Scientist: The target is a bacterial carrier domain-containing protein, with this sequence: MEELLTKVRTAFQSAFSIDPQTVTIDTVPSDVPAWDSMGHVTLASSLEQAFGLTFDVDDLMAMEDVKSICRVVQSKLGQVQRA

The starting design is a 64-residue minibinder: SSLKEVLLEEEKKLAERYGDKYKPVFDEFLYEFEKASDSEKSLMRIFYRFLIKLRKKIKEDANQ

Predicted complex (target, then binder):
């Protein structure tokens, strides 16, 4: 969990140029001014780089907040391990 | 529908910033979006595809 959140925080810093320590499991888009529609796609790209994953459109739709991002990332990492 | 109107307003805002330079991307979105079913899943798929494509074009120009 700590490593996962650390990488998520790095992705937020890369995408939005914010202090990664302000990002918590409870962070929602209204907490982050740059997290608009284009920001969401930029964040998804930063997450792909941080975790070595590829996200499709259904994944992007499911990433509604930090909690949801962690869930999607964990699910995708579990799929890679099984393959 | 309210979702369709919201997404078109978002496209309009992006077109004000990027529409002249990336016009084919915006034209393709509007064509696909007008033909789509009104389901939330269908509309959001087309909208995110548009955003991904636009972002790629912007990033390509930034790397030149």
């Amino acid at each position: 969990m700590e490593e996962l959140l650390t990488k998520v925080r790095t992705a937020f810093q890369s995408a939005f140029s914010i202090d990664p320590q302000t990002v918590t499991i409870d962070t929602v888009p209204s907490d982050v001014p740059a997290w608009d529609s284009m920001g969401h796609v930029t964040l998804a790209s930063s997450l792909e780089q941080a975790f070595g994953l590829t996200f499709d459109v259904d994944d992007l739709m499911a990433m509604e907040d930090v909690k949801s991002i962690c869930r999607v990332v964990q699910s995708k990492l579990g799929q890679v391990q099984r393959a | 529908s309210s979702l369709k109107e919201v997404l078109l307003e978002e496209e309009k805002k992006l077109a004000e910033r990027y529409g002249d330079k990336y016009k084919p991307v915006f034209d393709e979105f509007l064509y696909e979006f007008e033909k789509a079913s009104d389901s939330e899943k269908s509309l959001m798929r087309i909208f995110y595809r548009f955003l991904i494509k636009l972002r790629k074009k912007i990033k390509e120009d930034a790397n030149q």

How does it sit?

Colleague: Mostly along its third helix. Binder Phe47, Leu51, Ile52, Leu54 and Arg55 cover the target's Ser37, Met38, Val41, Thr42 and Leu60, and Leu14 reaches Met38 from helix 1. Binder Met44, Arg45 and Tyr48 meet target His40, Val57, Asp58 and Met61. These structures and all changes in binding are computed, with no measurement to confirm them.

Scientist: Take Y18F first. Binder Tyr18, in helix 1, has no steady target contact.

Colleague: Predicted binding is improved, and this becomes the current lead. Phe18 has no steady contact in this model either, but binder Glu10 gains a hydrogen bond to target Ser37, while Tyr48 and Leu51 each give up some packing. Removing the hydroxyl may let helix 1 settle differently.

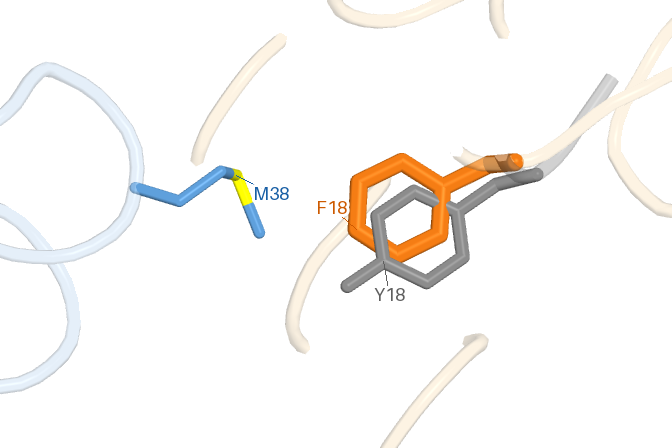
Y18F near target Met38, with the old side chain gray, the new one orange and the target blue. Dashes in these pictures mark polar contacts in a single prediction; a bond that most other predictions lack is treated as absent in the text.

Scientist: What about E16K+K41I+I52L+R55L? Binder Glu16 has no steady contact and Lys41 grazes target Asp58 and Met61. Ile52 rests on target Leu60, while Arg55 lies over Met38, Val41 and Thr42 and hydrogen-bonds to Ser45.

Colleague: It ranks higher and takes over as the current lead. Binder Leu52 touches target Val41 and Leu60, Leu55 covers Met38 and Val41, and Lys59 now supplies the hydrogen bond to Ser45. Lys16 and Ile41 make little or no contact. Leucines plausibly suit this nonpolar patch, though no single substitution can take the credit.

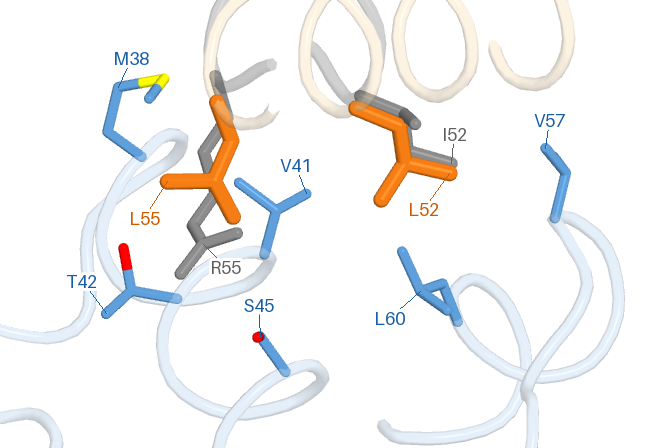
R55L and I52L with target Met38, Val41, Thr42, Ser45, Val57 and Leu60.

Scientist: And L51E? Binder Leu51 sits against target Ser37 and Val41.

Colleague: The calculation strongly disfavors it. Glu51 keeps those neighbors and even hydrogen-bonds to Ser37, but binder Glu10 loses its packing there. A partly buried carboxylate gives up its contact with water, and the new bond probably cannot repay that cost.

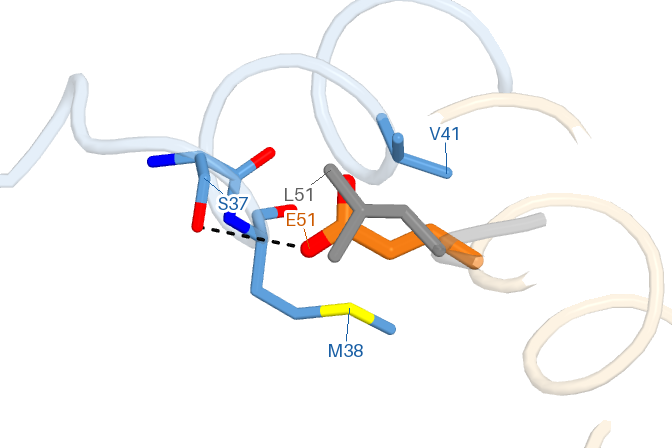
L51E with target Ser37, Met38 and Val41.

Scientist: F26Y+L30E+E34N changes the binder's helix 2, where none of these residues steadily touches the target.

Colleague: That design is predicted to bind more tightly and becomes the current lead. The new residues also stay off the target, so contacts don't explain the gain. An effect on the binder's own fold is possible.

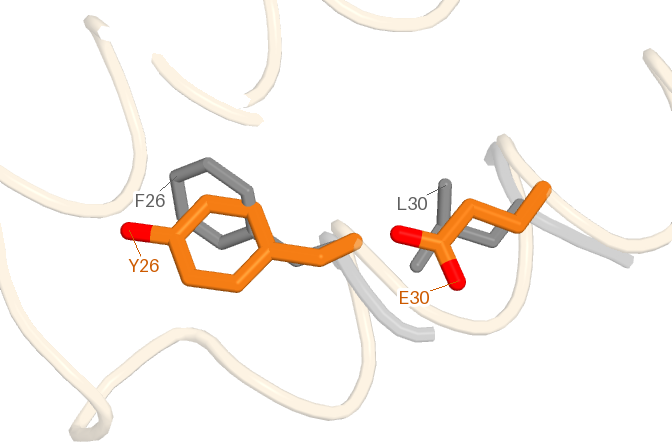
F26Y and L30E, with no target residue close enough to draw.

Scientist: V6S+E11R+K35N also involves binder residues with no steady target contact, this time in helices 1 and 2.

Colleague: It ranks lower, so the current lead stays. The replacements make no steady contacts either, leaving the cause unclear. Serine and asparagine are modest helix formers, which might matter.

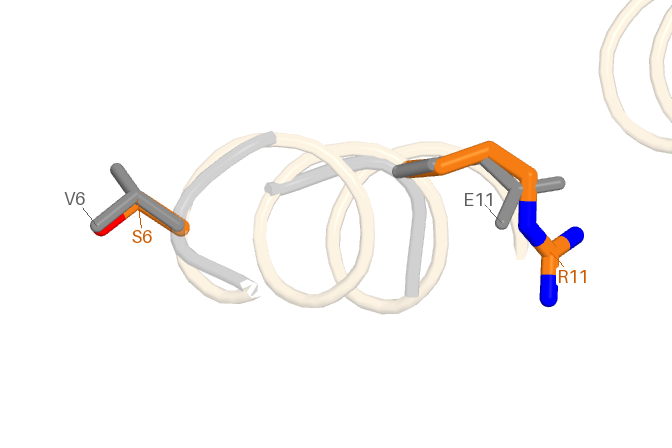
V6S and E11R, with no target residue within drawing range.

Scientist: How does R45E+R49Q+I58T fare? Binder Arg45 lies against target Val57 and forms a salt bridge with Asp58. Binder Arg49 only brushes Val57, and Ile58 brushes Met38.

Colleague: Predicted binding is greatly reduced, and no reliable binding arrangement emerges. Glu45 would put a negative charge beside target Asp58, turning attraction into repulsion. That is a likely cause, although the other substitutions may contribute.

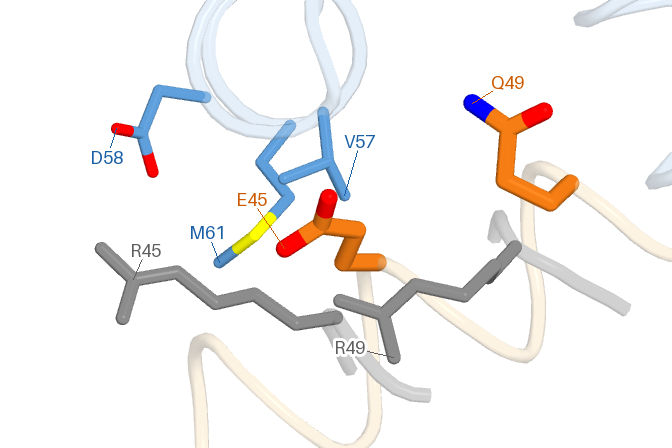
R45E and R49Q with target Val57, Asp58 and Met61.

Scientist: Then consider R45V alone, replacing that same partner of target Val57 and Asp58 with an uncharged residue.

Colleague: It ranks far lower, and the binder cannot be placed with confidence. So a large loss doesn't require repulsion. Valine is short and cannot form the salt bridge, which suggests that arginine's reach and charge matter.

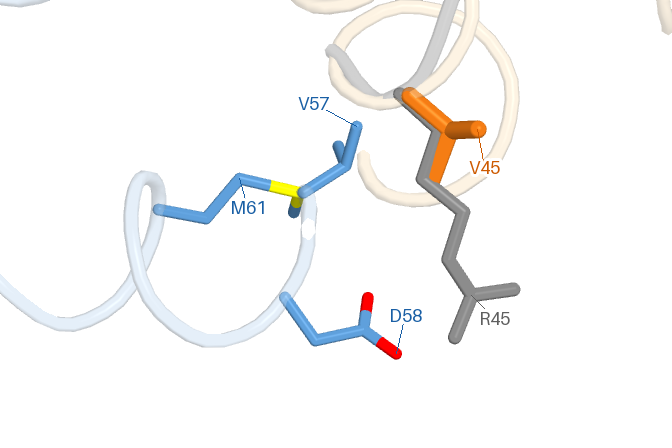
R45V laid onto the earlier design's pose, with target Val57, Asp58 and Met61.

Scientist: What of R45V+L51S+K59H? Besides Arg45, it replaces binder Leu51, on target Ser37 and Val41, and Lys59, which hydrogen-bonds to target Ser45.

Colleague: This is heavily disfavored by the calculation, with no trustworthy pose. R45V does that by itself, so we learn only that the other substitutions don't rescue it.

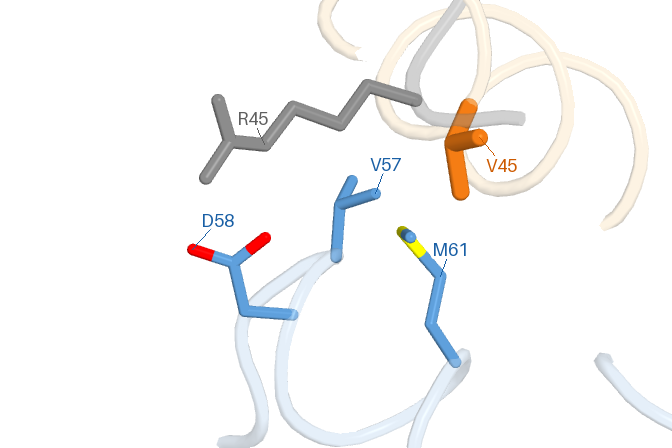
R45V from this design laid onto the earlier pose, beside target Val57, Asp58 and Met61.

Scientist: Next is R17V+L54Q+L55K. In the current lead, binder Arg17 forms a salt bridge with the target's loop residue Asp36. Leu54 touches target Met38, and Leu55 touches Met38 and Val41.

Colleague: The combination is predicted to diminish binding sharply, and its placement is uncertain. It removes a charge pair and makes the cover over Met38 more polar. Either could be costly, and this design cannot separate them.

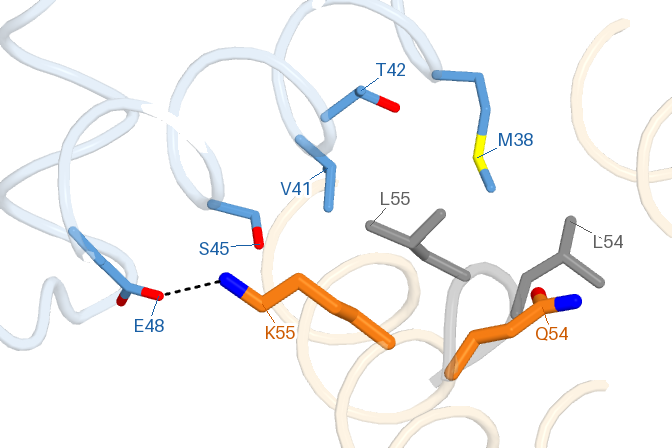
L55K and L54Q with target Met38, Val41, Thr42, Ser45 and Glu48.

Scientist: R45I offers a larger nonpolar side chain than valine where binder Arg45 meets target Val57 and Asp58. What happens?

Colleague: Predicted binding falls steeply, again without a dependable pose. The extra carbon is evidently no substitute for the salt bridge. Isoleucine and valine also both branch close to the backbone, which may fit this helical site poorly.

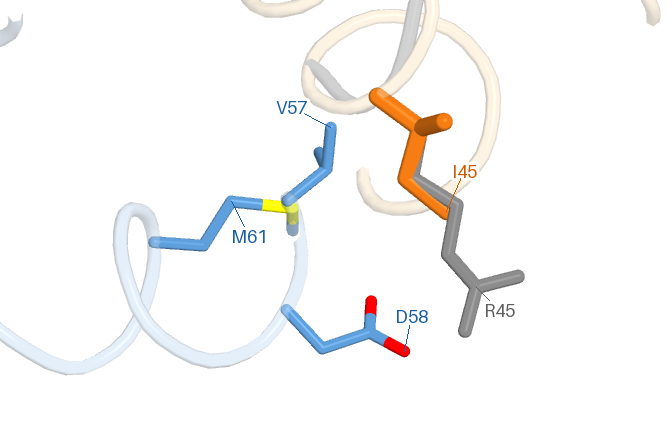
R45I laid onto the earlier design's pose, with target Val57, Asp58 and Met61.

Scientist: And F18M+L51E+L54Y+I58M? In the current lead, binder Phe18 now rests on target Met38, as does Leu54, while Ile58 skims it. Leu51 meets Ser37 and Val41.

Colleague: It ranks much lower. Met18 still touches target Met38, but Tyr54 has no steady contact and Met58 only grazes Val41. Glu51 stays against Val41 and hydrogen-bonds to His40. Binder Arg49 and Leu52 gain packing around target Val57, while Glu10, Met44 and Arg45 lose some. L51E is strongly disfavored alone, so the charge is a likely contributor.

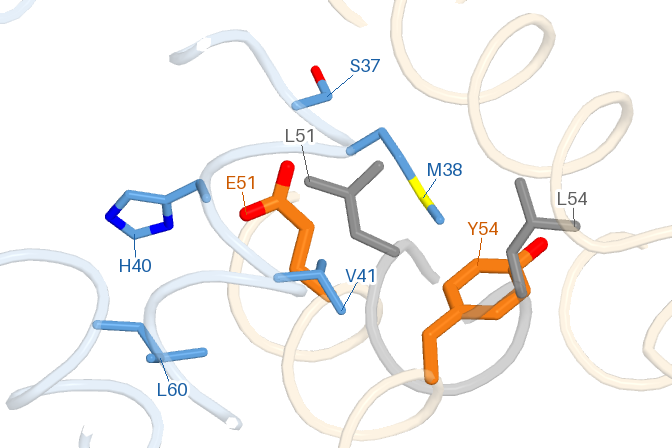
L51E and L54Y with target Ser37, Met38, His40, Val41 and Leu60.

Scientist: Y48F+L51I+K59T comes next. Binder Tyr48 spans target His40, Val57, Leu60 and Met61. Leu51 lies on Ser37 and Val41, and Lys59 bonds to Ser45.

Colleague: The design is predicted to bind far more weakly, and no convincing complex forms. The first two substitutions look conservative, but one removes a hydroxyl and the other moves a branch point. Threonine may also be too short to reach Ser45. Which matters most is unresolved.

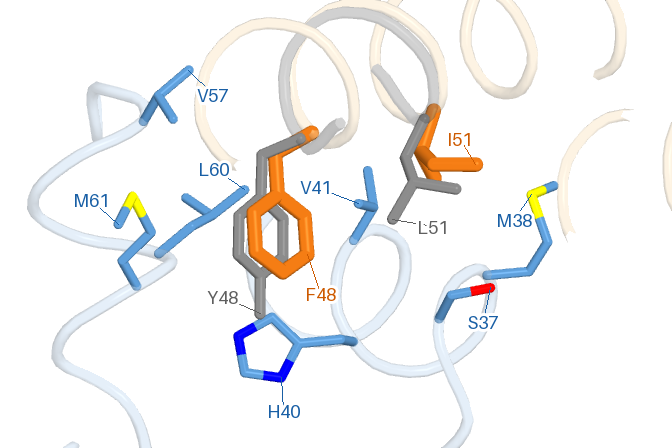
Y48F and L51I with target Ser37, Met38, His40, Val41, Val57, Leu60 and Met61.

Scientist: What about L14M+F18M+K59T? Binder Leu14 and Phe18 both contact target Met38, and Lys59 has its hydrogen bond to Ser45.

Colleague: Predicted binding is markedly reduced. The binder shifts, and none of the new residues holds a steady contact. Binder Arg17 loses its salt bridge to target Asp36, and Glu10 and Phe47 lose packing on Ser37. Flexible methionines may position helix 1 less firmly, though K59T could share the blame.

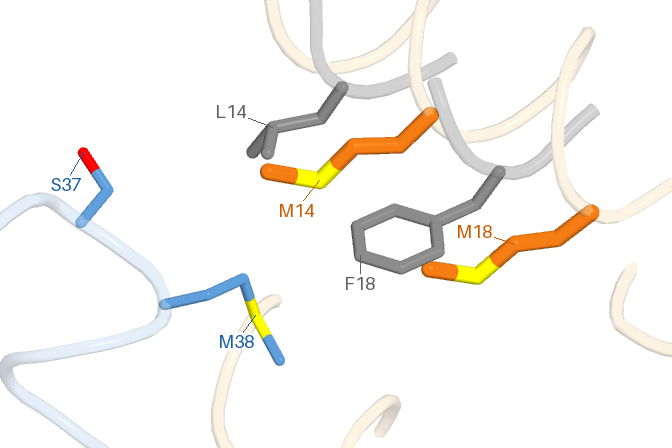
L14M and F18M with target Ser37 and Met38.

Scientist: Consider E10D+Y48K+L52M. Binder Glu10 hydrogen-bonds to target Ser37, Tyr48 covers His40, Val57, Leu60 and Met61, and Leu52 touches Val41 and Leu60.

Colleague: The calculation disfavors it by a wide margin and finds no secure placement. Lysine would put a charge where a broad ring covers mostly nonpolar surface, and aspartate has less reach than glutamate. Both are plausible causes, but neither is isolated.

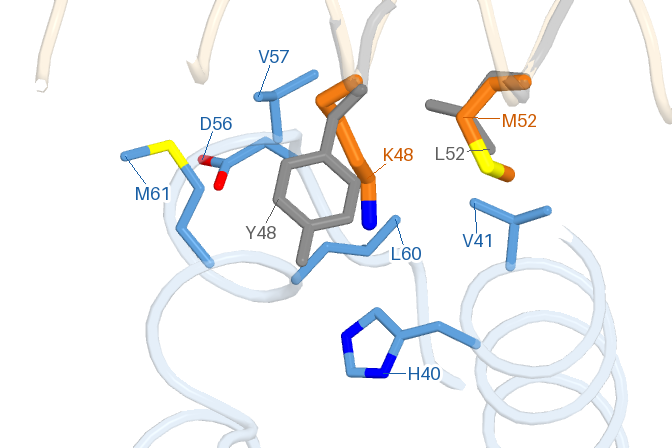
Y48K and L52M laid onto the earlier design's pose, with target His40, Val41, Asp56, Val57, Leu60 and Met61.

Scientist: And E11R+S39D+L55N? Binder Glu11 and the loop residue Ser39 have no steady contacts, while Leu55 sits on target Met38 and Val41.

Colleague: It is predicted to diminish binding. Asn55 keeps both neighbors, and Arg11 and Asp39 stay off the target. However, binder Tyr48 loses target Val57, and Lys59 loses its bond to Ser45. A polar amide may suit the patch less well than leucine, though E11R also appears in an earlier lower-ranking design.

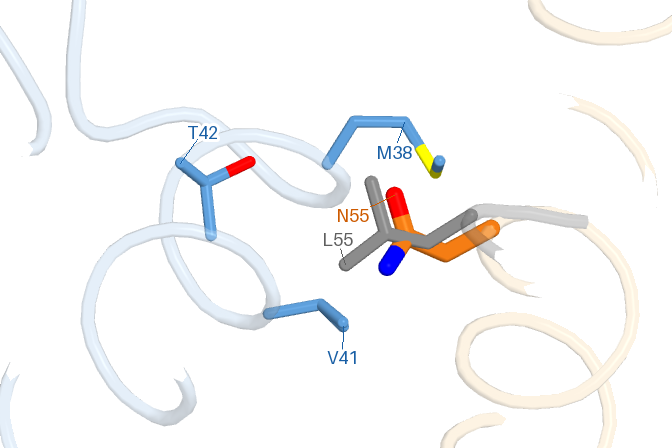
L55N with target Met38, Val41 and Thr42.

Scientist: M44L+L54W+L55V keeps everything nonpolar. Binder Met44 touches target Met61, Leu54 touches Met38, and Leu55 touches Met38 and Val41.

Colleague: It ranks far below the current lead, with no well-defined pose. Tryptophan may crowd Met38, while the shorter residues at 44 and 55 may leave gaps. Nonpolar character alone seems insufficient without the matching shape.

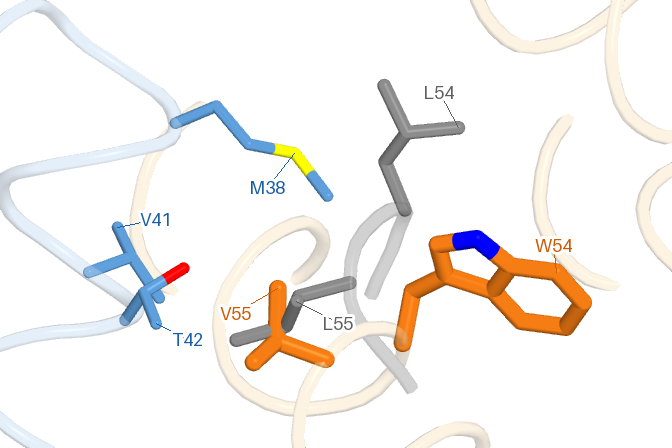
L55V and L54W with target Met38, Val41 and Thr42.

Scientist: How about E10Q+L14F+F18I, all in helix 1? Binder Glu10 packs against and bonds to target Ser37, and Leu14 and Phe18 lie against Met38.

Colleague: Much weaker binding is predicted. Gln10 keeps the hydrogen bond and Phe14 still meets Met38, but Ile18 makes no steady contact. Binder Leu51 gains target Met38 as Leu54 loses it, Tyr48 loses Val57, and the Arg17 salt bridge to Asp36 disappears. Moving the bulky ring from 18 to 14 may disturb how the helices fit around Met38.

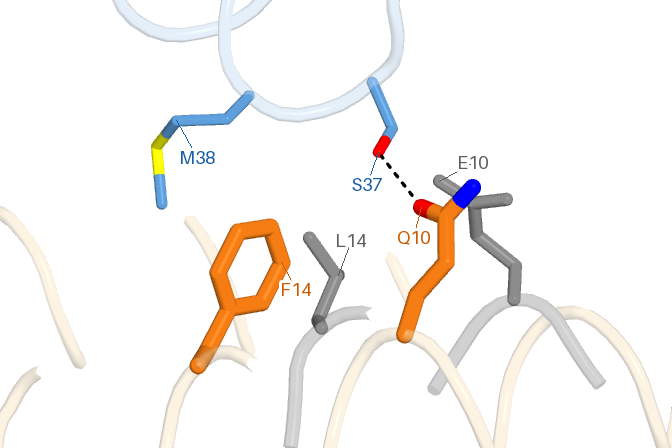
L14F and E10Q with target Ser37 and Met38.

Scientist: What does A15Q+L43Q+L52V do? Binder Ala15 and Leu43 have no steady target contact, and Leu52 rests on target Val41 and Leu60.

Colleague: It is predicted to boost binding and becomes the current lead. Neither glutamine makes a steady contact, and Val52 only lightly touches Val41 and Leu60. The contacts don't explain the gain, but they suggest that close packing at 52 is dispensable.

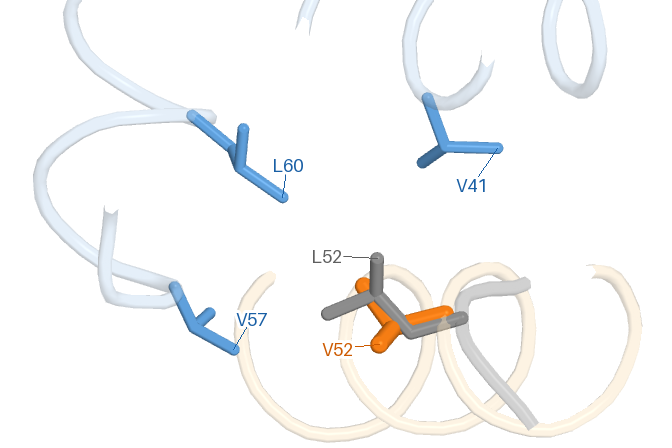
L52V with target Val41, Val57 and Leu60.

Scientist: And R49I? Binder Arg49 makes only glancing contact with target Val57.

Colleague: Predicted binding is severely reduced, and the binder has no reliable pose. So slight a contact doesn't account for that. Arginine may offer longer-range attraction to target Asp56 and Asp58, or support the helix better than isoleucine, but both are inferences.

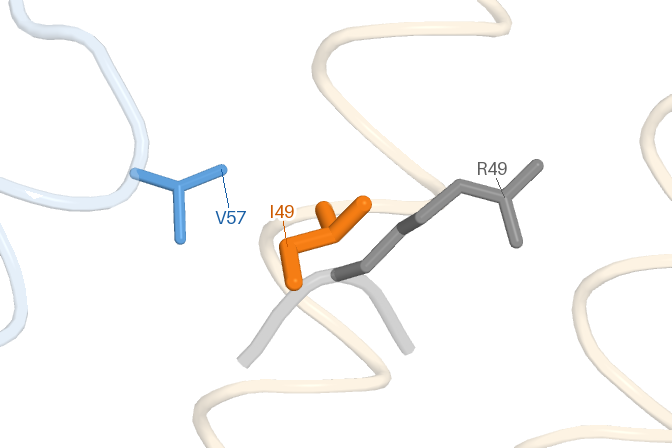
R49I with target Val57.

Scientist: Which design comes out best overall?

Colleague: The one carrying Y18F, then E16K+K41I+I52L+R55L, then F26Y+L30E+E34N, and finally A15Q+L43Q+L52V. It ranks far above the start, and its interface is modelled with confidence. Its sequence is: SSLKEVLLEEEKKLQKRFGDKYKPVYDEFEYEFNKASDSEISQMRIFYRFLVKLLKKIKEDANQ

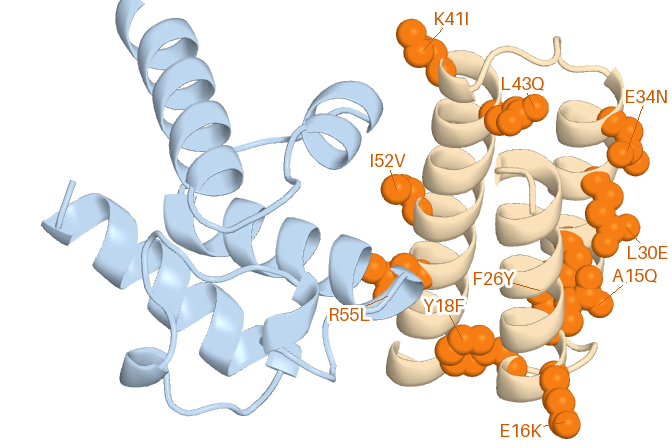
The final complex, with the target pale blue, the binder pale orange and side chains that differ from the start as orange spheres.

Scientist: So what does this target want from a binder?

Colleague: The predictions favor a closely fitted nonpolar center with polar partners around it. Binder Leu14, Phe18, Leu54 and Leu55 surround target Met38, while Phe47 and Leu51 meet Ser37, and Leu51 and Leu55 cover Val41. Tyr48 spreads its ring across target His40, Val57, Leu60 and Met61, with Met44 also on Met61. Position 52 can be as small as valine.

Around that center, they favor long polar side chains: binder Arg45 for target Asp58, Arg17 for Asp36, Glu10 for Ser37 and Lys59 for Ser45. Single substitutions give the clearest evidence, supporting phenylalanine over tyrosine at 18, leucine over glutamate at 51, and arginine at both 45 and 49.

The calculations argue against a negative charge at 51, valine or isoleucine at 45, and isoleucine at 49. Reshaping the residues around target Met38 or replacing binder Tyr48 is also disfavored, though that evidence comes only from combined substitutions.